Substitutions in a minibinder against an IS200/IS605 family transposase

The target is an IS200/IS605 family transposase from Bacteroidota.

Target sequence: MANTYTQILVQIVFAVRGRRAIISEEMRVPLEKYICGAISNKKSKPLAIYCNPDHCHILIGLHPSISISEMARDIKSNSSRWINENNWLNSRFSWQEGYGAFTYSRSQLNAVVKYILNQKEHHRRSTFREEYLELLKKFEVPFKREYLFDF

Starting binder sequence: MEEIFRRLVDYLARFERFMRRRARGNRRLERLLRRFARLFRRFLADYERQGGRSPSEEGEDLILSLQEVMVEFMEELRALQ

Predicted starting complex, target first:
């Protein structure tokens, strides 16, 4: 167990197209379970997940054979199809193009898990805009630390 | 907040220059560079319309798309090693 999720720890963040807050509580848990299954099918570990009404945070222990872009694409395409095929909504669902990807050291794991699992409380006080900008701030500030953007 | 976005713009500009150096002669990397450049120009236009303070919702969506291209570029570059 520990070996698989300690290889690469990545948080993937993506939003509903148009910032529509349409992921209901009734839909949330089934959607999260579906996404966790998709991650596991890619040999990876879903470490924490929360789907807010207008965006999702997913922390993944990524298997070395699976790229971040492969995982993000698979999650987004399969979950949007699942939402549409199961008639959760009266209109076509789609995710916004793109995603945020943030990598973490093993020592950061517990803090990131706690952050993700407390999303419902955070969402009451801040929008996706505010959360995403804070994530960018954290990753821009530690340009000195090794993440995807060090080149 | 305003300084963060200025630093982000500077970072993205440096990343574009990095992409230009590394993409030379590689068809797939050049495609990613062209996509990045189009998205970055749109982001800069939005940033300028917002007075250089913070992006609009469209600008934020462009940052998500830019980050996706950056991930793809770095993964493609790693695959060449």
């Amino acid at each position: 167990m520990a070996n698989t999720y300690t290889q690469i720890l990545v948080q993937i963040v993506f939003a509903v197209r148009g910032r529509r807050a349409i992921i209901s509580e009734e839909m949330r848990v089934p959607l999260e379970k579906y996404i966790c299954g998709a991650i596991s099918n890619k040999k990876s570990k879903p470490l924490a997940i929360y789907c807010n009404p207008d965006h999702c945070h997913i922390l993944i222990g990524l298997h070395p054979s699976i790229s971040i872009s492969e995982m993000a694409r698979d999650i987004k395409s399969n979950s949007s199809r699942w939402i549409n095929e199961n008639n959760w909504l009266n209109s076509r669902f789609s995710w916004q193009e793109g995603y945020g990807a943030f990598t973490y050291s093993r020592s950061q794991l517990n803090a990131v898990v706690k952050y993700i699992l407390n999303q419902k409380e955070h969402h009451r006080r801040s929008t996706f805009r505010e959360e995403y900008l804070e994530l960018l701030k954290k990753f821009e500030v530690p340009f000195k630390r090794e993440y995807l953007f060090d080149f | 907040m305003e300084e963060i976005f200025r630093r982000l713009v500077d970072y993205l500009a440096r990343f574009e220059r990095f992409m230009r150096r590394r993409a030379r002669g590689n068809r797939r990397l050049e495609r990613l560079l062209r996509r990045f450049a189009r998205l970055f120009r749109r982001f800069l236009a939005d940033y300028e319309r917002q007075g250089g303070r913070s992006p609009s919702e469209e600008g934020e969506d462009l940052i998500l798309s830019l980050q996706e291209v950056m991930v793809e570029f770095m993964e493609e570059l790693r695959a060449l090693q």

Every structure and effect described here is a computed prediction, and none comes from a binding measurement.

The first mutant, L64I, scores below the starting design, which remains the baseline. In the binder's third helix, L64 packs against target G98, Y99, F128 and Y132 and forms a backbone hydrogen bond with Y99. With isoleucine, the complex cannot be modelled reliably. Both side chains are hydrophobic and equal in size, so branching next to the backbone may fit this site poorly.

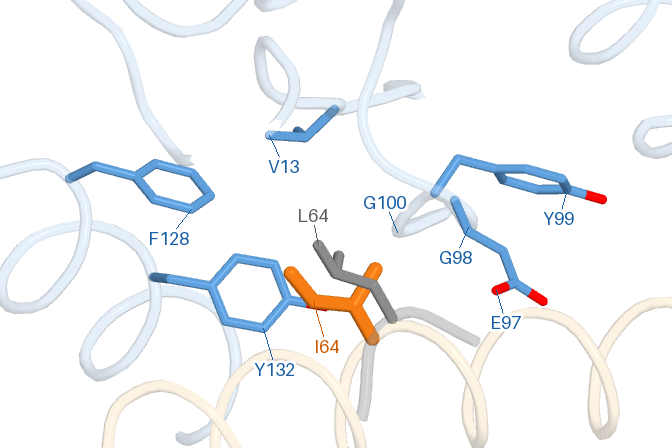
L64I near target Y99, F128 and Y132, with the old side chain in gray, the new one in orange and target residues in blue. Dashes in these pictures mark polar contacts in a single prediction; the text counts only contacts that most of the models share.

With E75I, predicted affinity decreases sharply. Farther along the same helix, E75 lies against target S67, I68 and S69, hydrogen bonding to the backbone of I68 and S69 and to the S69 side chain. Isoleucine cannot accept these bonds, which may be why no dependable binding arrangement emerges.

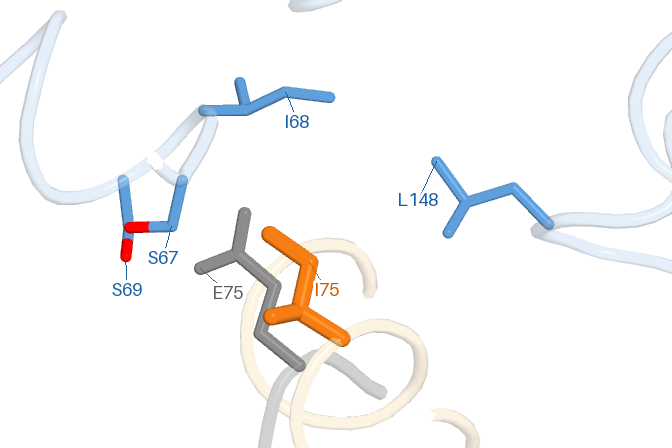
E75I beside target S67, I68 and S69.

V71S is predicted to bind much more weakly. Binder V71, also in the third helix, makes hydrophobic contact with target I68 and L148, whereas the mutant's placement is uncertain. A small polar side chain probably covers this nonpolar surface poorly.

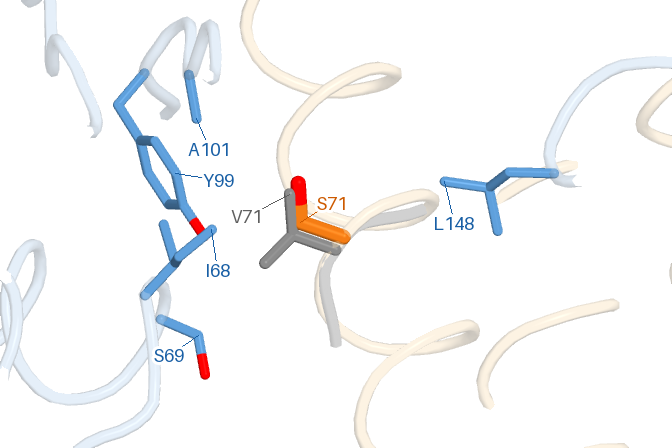
V71S near target I68, Y99 and L148.

E68S scores below the baseline. Binder E68 sits close to the like charge of target E97, but it also rests on G98 and Y99 and hydrogen bonds to the G98 backbone. Serine retains only the Y99 contact. Losing the reach to G98 seems to cost more than removing the repulsion gains.

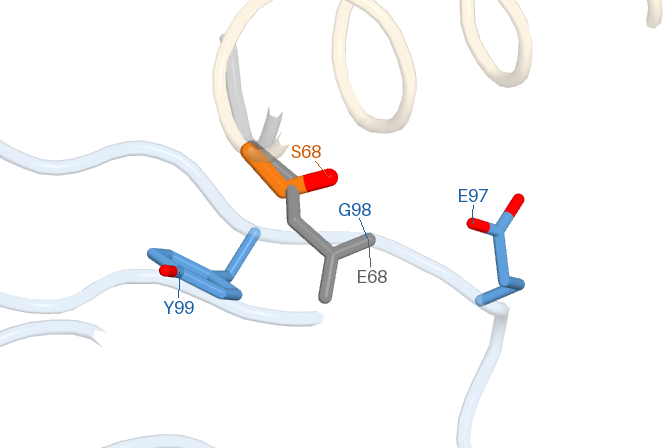
E68S alongside target E97, G98 and Y99.

L64S brings a large decrease in predicted affinity, and the binder has no well-defined position on the target. Serine removes most of the nonpolar bulk that leucine sets against target Y99, F128 and Y132. Taken with the isoleucine result, this suggests that both size and shape matter here.

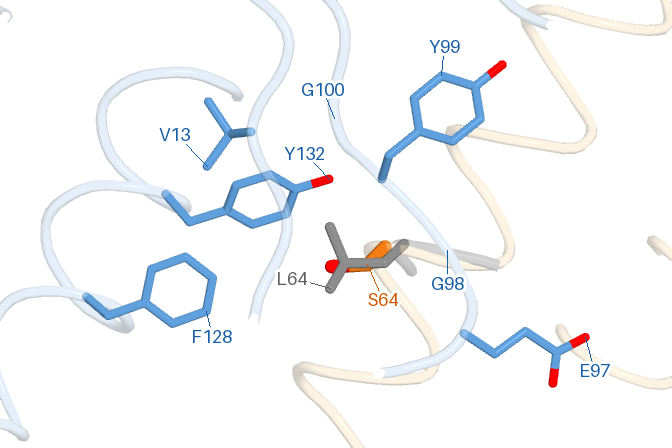
L64S among target G98, Y99, F128 and Y132.

E75D scores far above the starting design and becomes the baseline. Aspartate gives up the contacts with target I68 but still touches S67 and hydrogen bonds to the backbone and side chain of S69. Elsewhere, binder I4 gains contact with target L136, and binder V71 with target Y99. The shorter acid may let the helix settle more closely while preserving the bonds to S69.

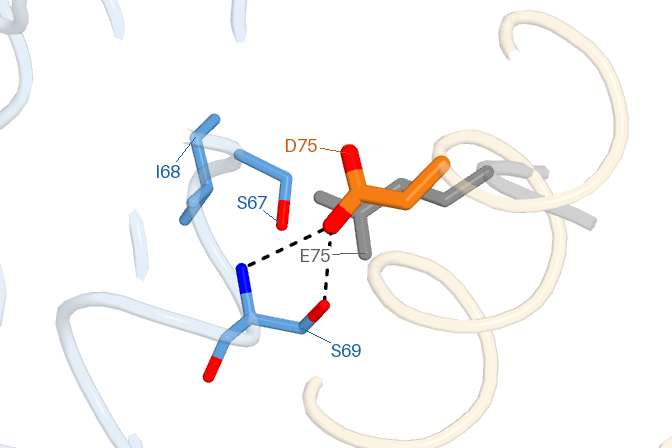
E75D next to target S67, I68 and S69.

Predicted affinity increases with E57I, and this substitution joins E75D in the baseline. Near the start of the third helix, E57 lies against target R19, while isoleucine only grazes R19 and R129. Binder R14 gains contact with target F151, and binder I4 loses target L136. These contacts offer no clear explanation for the gain.

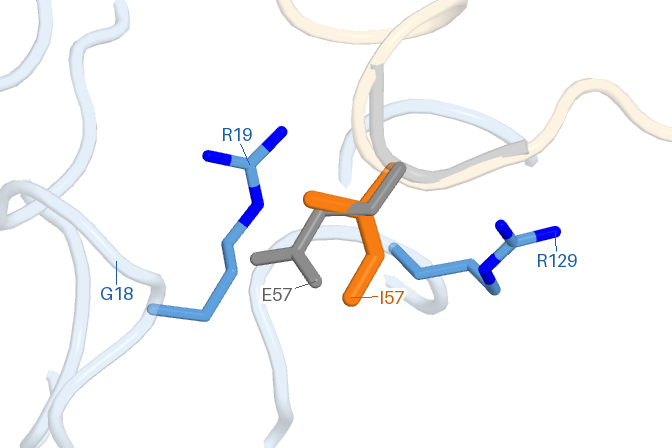
E57I near target G18, R19 and R129.

E68R scores level with the baseline and is not kept. The binder docks differently: in place of the glutamate's contacts with target G98 and Y99, arginine lies against target V29 and K33 and forms a salt bridge with E32. This mutant therefore says little about a positive charge beside target E97 in the original arrangement.

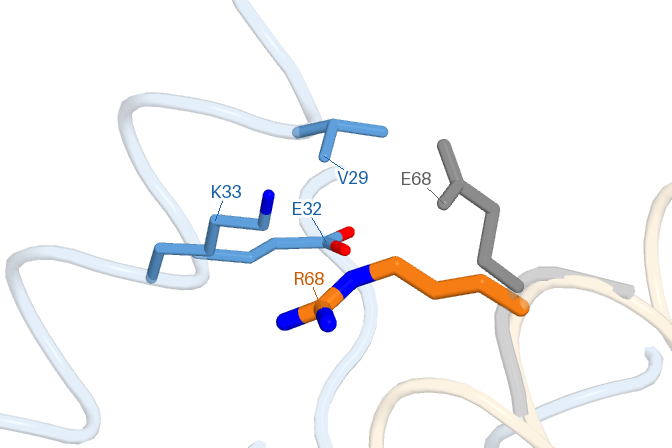
E68R near target V29, E32 and K33, with the old binder laid onto the new pose.

L8V leaves predicted affinity essentially unchanged, so leucine stays. Neither side chain at this position in the binder's first helix makes persistent contact with the target, which fits the lack of effect.

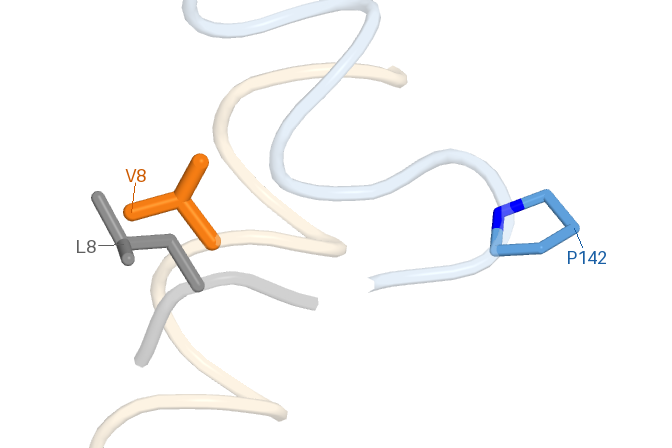
L8V shown with target P142.

E60M is predicted to bind far more weakly. In the third helix, E60 forms salt bridges with target R19 and R129. Methionine packs against target R129, Y132 and L133 but cannot pair with either charge. Binder S54 and E68 pick up hydrogen bonds, while binder I63 loses target Y132 and binder V71 loses target F149. The new contacts apparently cannot replace the salt bridges.

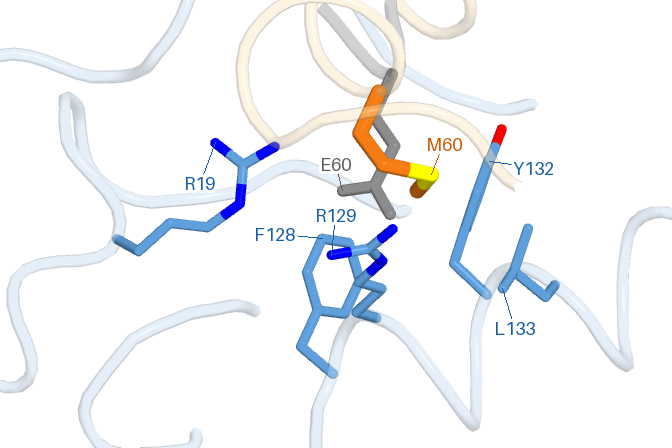
E60M among target R19, R129, Y132 and L133.

S56T scores about the same as the baseline and is set aside. Both serine and threonine, in the loop before the third helix, only brush target R129. Binder E60 gains contact with target F128 and binder M70 loses target F149, with no evident net effect.

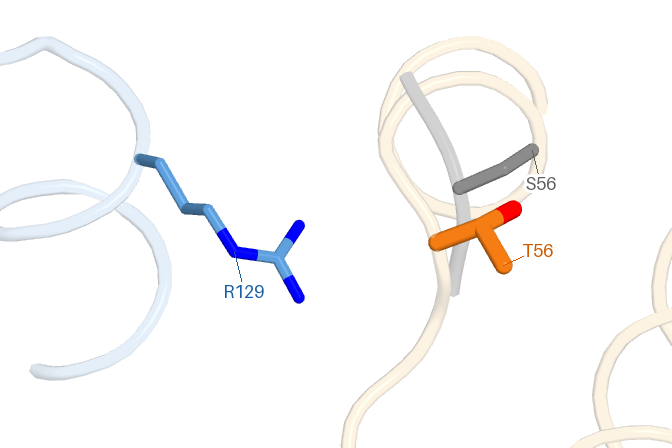
S56T beside target R129.

Predicted affinity decreases steeply with E60Y, and the model yields no trustworthy complex. Like methionine, tyrosine lacks the negative charge that pairs with target R19 and R129, and its ring may also be hard to accommodate.

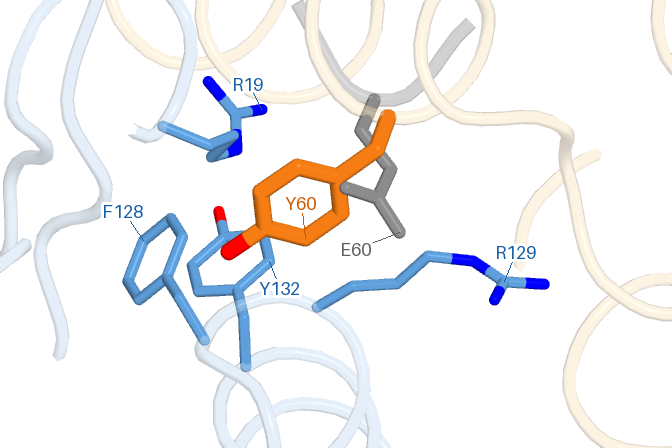
E60Y near target R19, F128, R129 and Y132.

Q67L scores far below the baseline. Midway along the third helix, Q67 rests on target G100 and, in the starting model, hydrogen bonds to Y132 and the A101 backbone. Leucine simply packs against Y132, although binder E68 regains its bond to the target G98 backbone. The site appears to need the amide's hydrogen bonding, which a nonpolar side chain of similar size cannot supply.

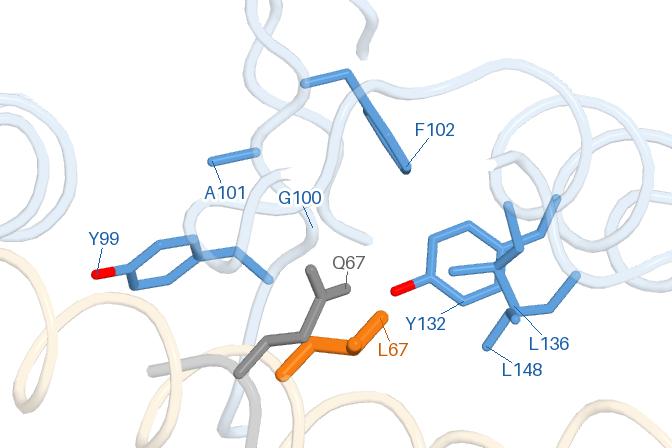
Q67L near target G100, A101 and Y132.

R78A makes no appreciable difference to predicted affinity and is not carried forward. Near the end of the third helix, R78 has only a glancing contact with target F149, and alanine has no lasting contact. Binder V71 also loses F149. The arginine seems to contribute little in this baseline.

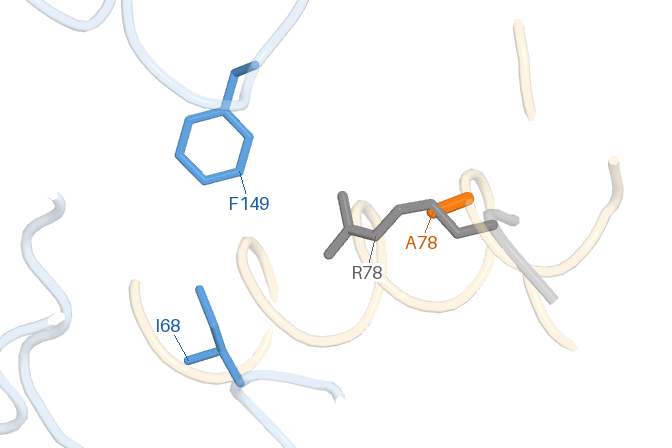
R78A shown with target I68 and F149.

With E68Q, predicted affinity holds steady, and the baseline keeps its glutamate. Glutamine preserves the packing on target G98 and Y99, hydrogen bonds to the G98 backbone and removes the like charge beside E97. Set against the serine result, this suggests that length matters more than charge here.

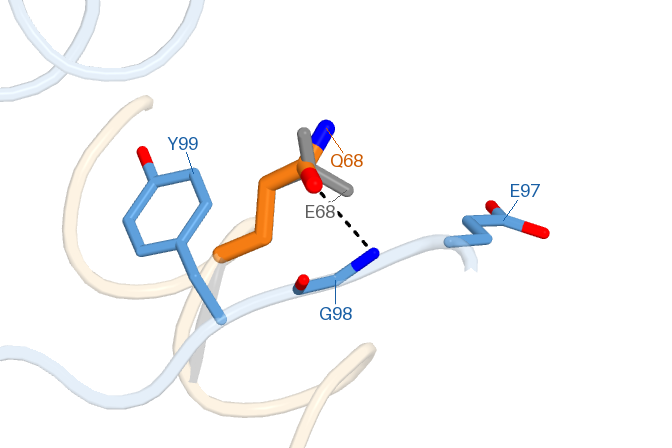
E68Q alongside target E97, G98 and Y99.

V71F is predicted to bind more tightly and is added to the baseline. Valine contacts target I68, S69, Y99 and F149. Phenylalanine keeps I68 and Y99 and extends to A101, P142, F143 and Y147, so the ring probably fills a hydrophobic pocket more completely. In the first helix, binder Y11, L12 and F18 gain contact with target E140, F139 and F149, respectively. Binder M70 loses target F149, and binder D75 loses its bond to the target S69 backbone.

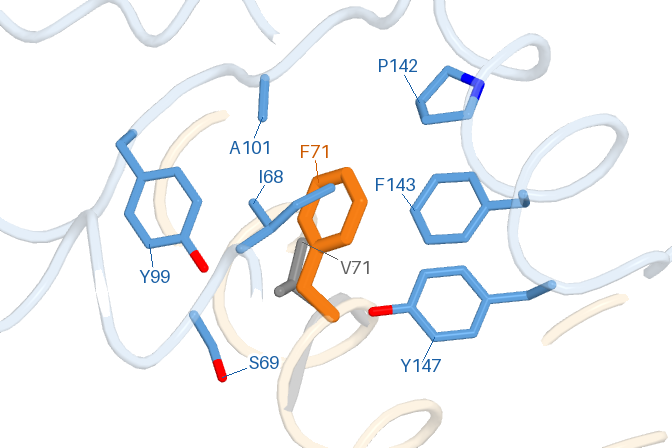
V71F among target I68, Y99, A101, P142, F143 and Y147.

E60M, made this time on the baseline containing F71, scores far below it. Methionine again trades the salt bridges with target R19 and R129 for packing on R129, Y132 and L133. Binder L8 and Y11 lose target F139, and Y11 exchanges target E140 for F143. The preference for an acid evidently persists in this background.

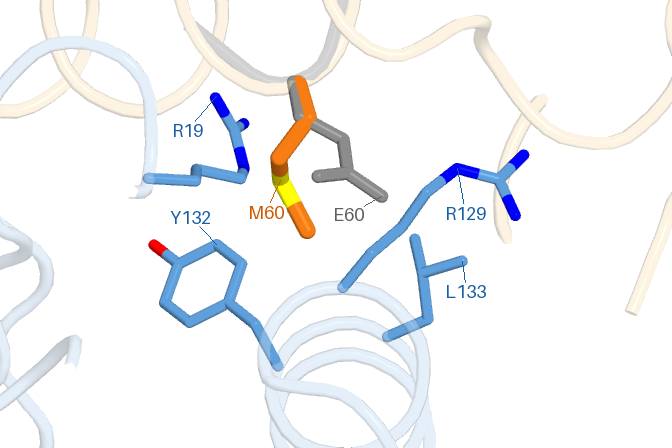
E60M near target R19, R129, Y132 and L133.

F71M causes a large decrease in predicted affinity. Methionine still touches target I68 and Y99 but lacks the ring's contacts with A101, P142, F143 and Y147. Binder L8 and Y11 also lose target F139, and Y11 loses E140, while binder M1 gains target K137. A flexible hydrophobic chain seems a poor replacement for a broad aromatic ring here.

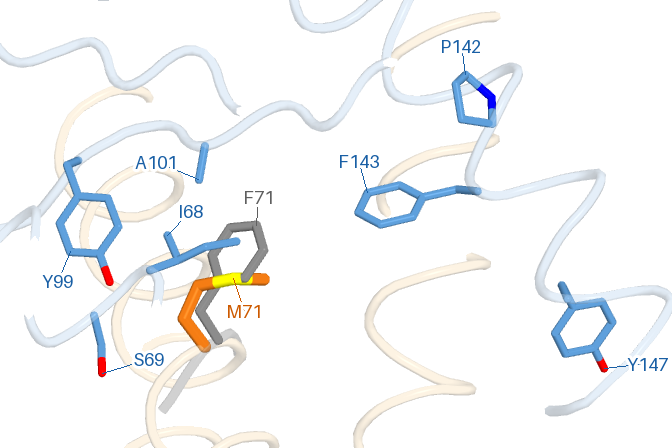
F71M among target I68, Y99, P142, F143 and Y147.

The best design overall is E57I+V71F+E75D. It scores far above the starting design, and its interface is modelled with confidence.

Final binder sequence: MEEIFRRLVDYLARFERFMRRRARGNRRLERLLRRFARLFRRFLADYERQGGRSPSIEGEDLILSLQEVMFEFMDELRALQ

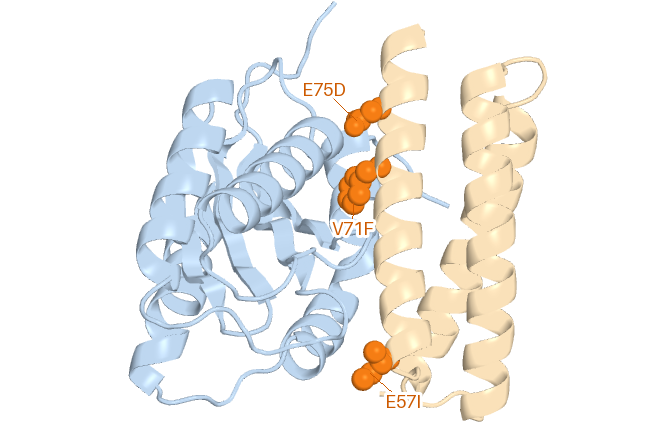
The final complex, with the target in pale blue, the binder in pale orange and the side chains that differ from the start as orange spheres.

The predictions favor a binder whose third helix alternates polar anchors with well-fitted hydrophobic side chains. Binder position 60 calls for an acid between target R19 and R129, and position 64 for leucine against target Y99, F128 and Y132. Glutamine suits position 67, where it hydrogen bonds to target Y132. At position 71, phenylalanine does best in the pocket lined by target I68, Y99, F143 and Y147. At 75, the short aspartate is preferred, hydrogen bonding to target S67, S69 and Y147 in the final model.

Glutamate or glutamine serves at binder position 68, and isoleucine is favored at 57 for unclear reasons. The first helix adds packing around target F139, F149 and F151, while the changes tried at binder positions 8, 56 and 78 are neutral. The predictions argue against hydrophobic replacements at 60, 67 and 75, serine at 64, 68 or 71, isoleucine at 64, and methionine in place of the ring at 71.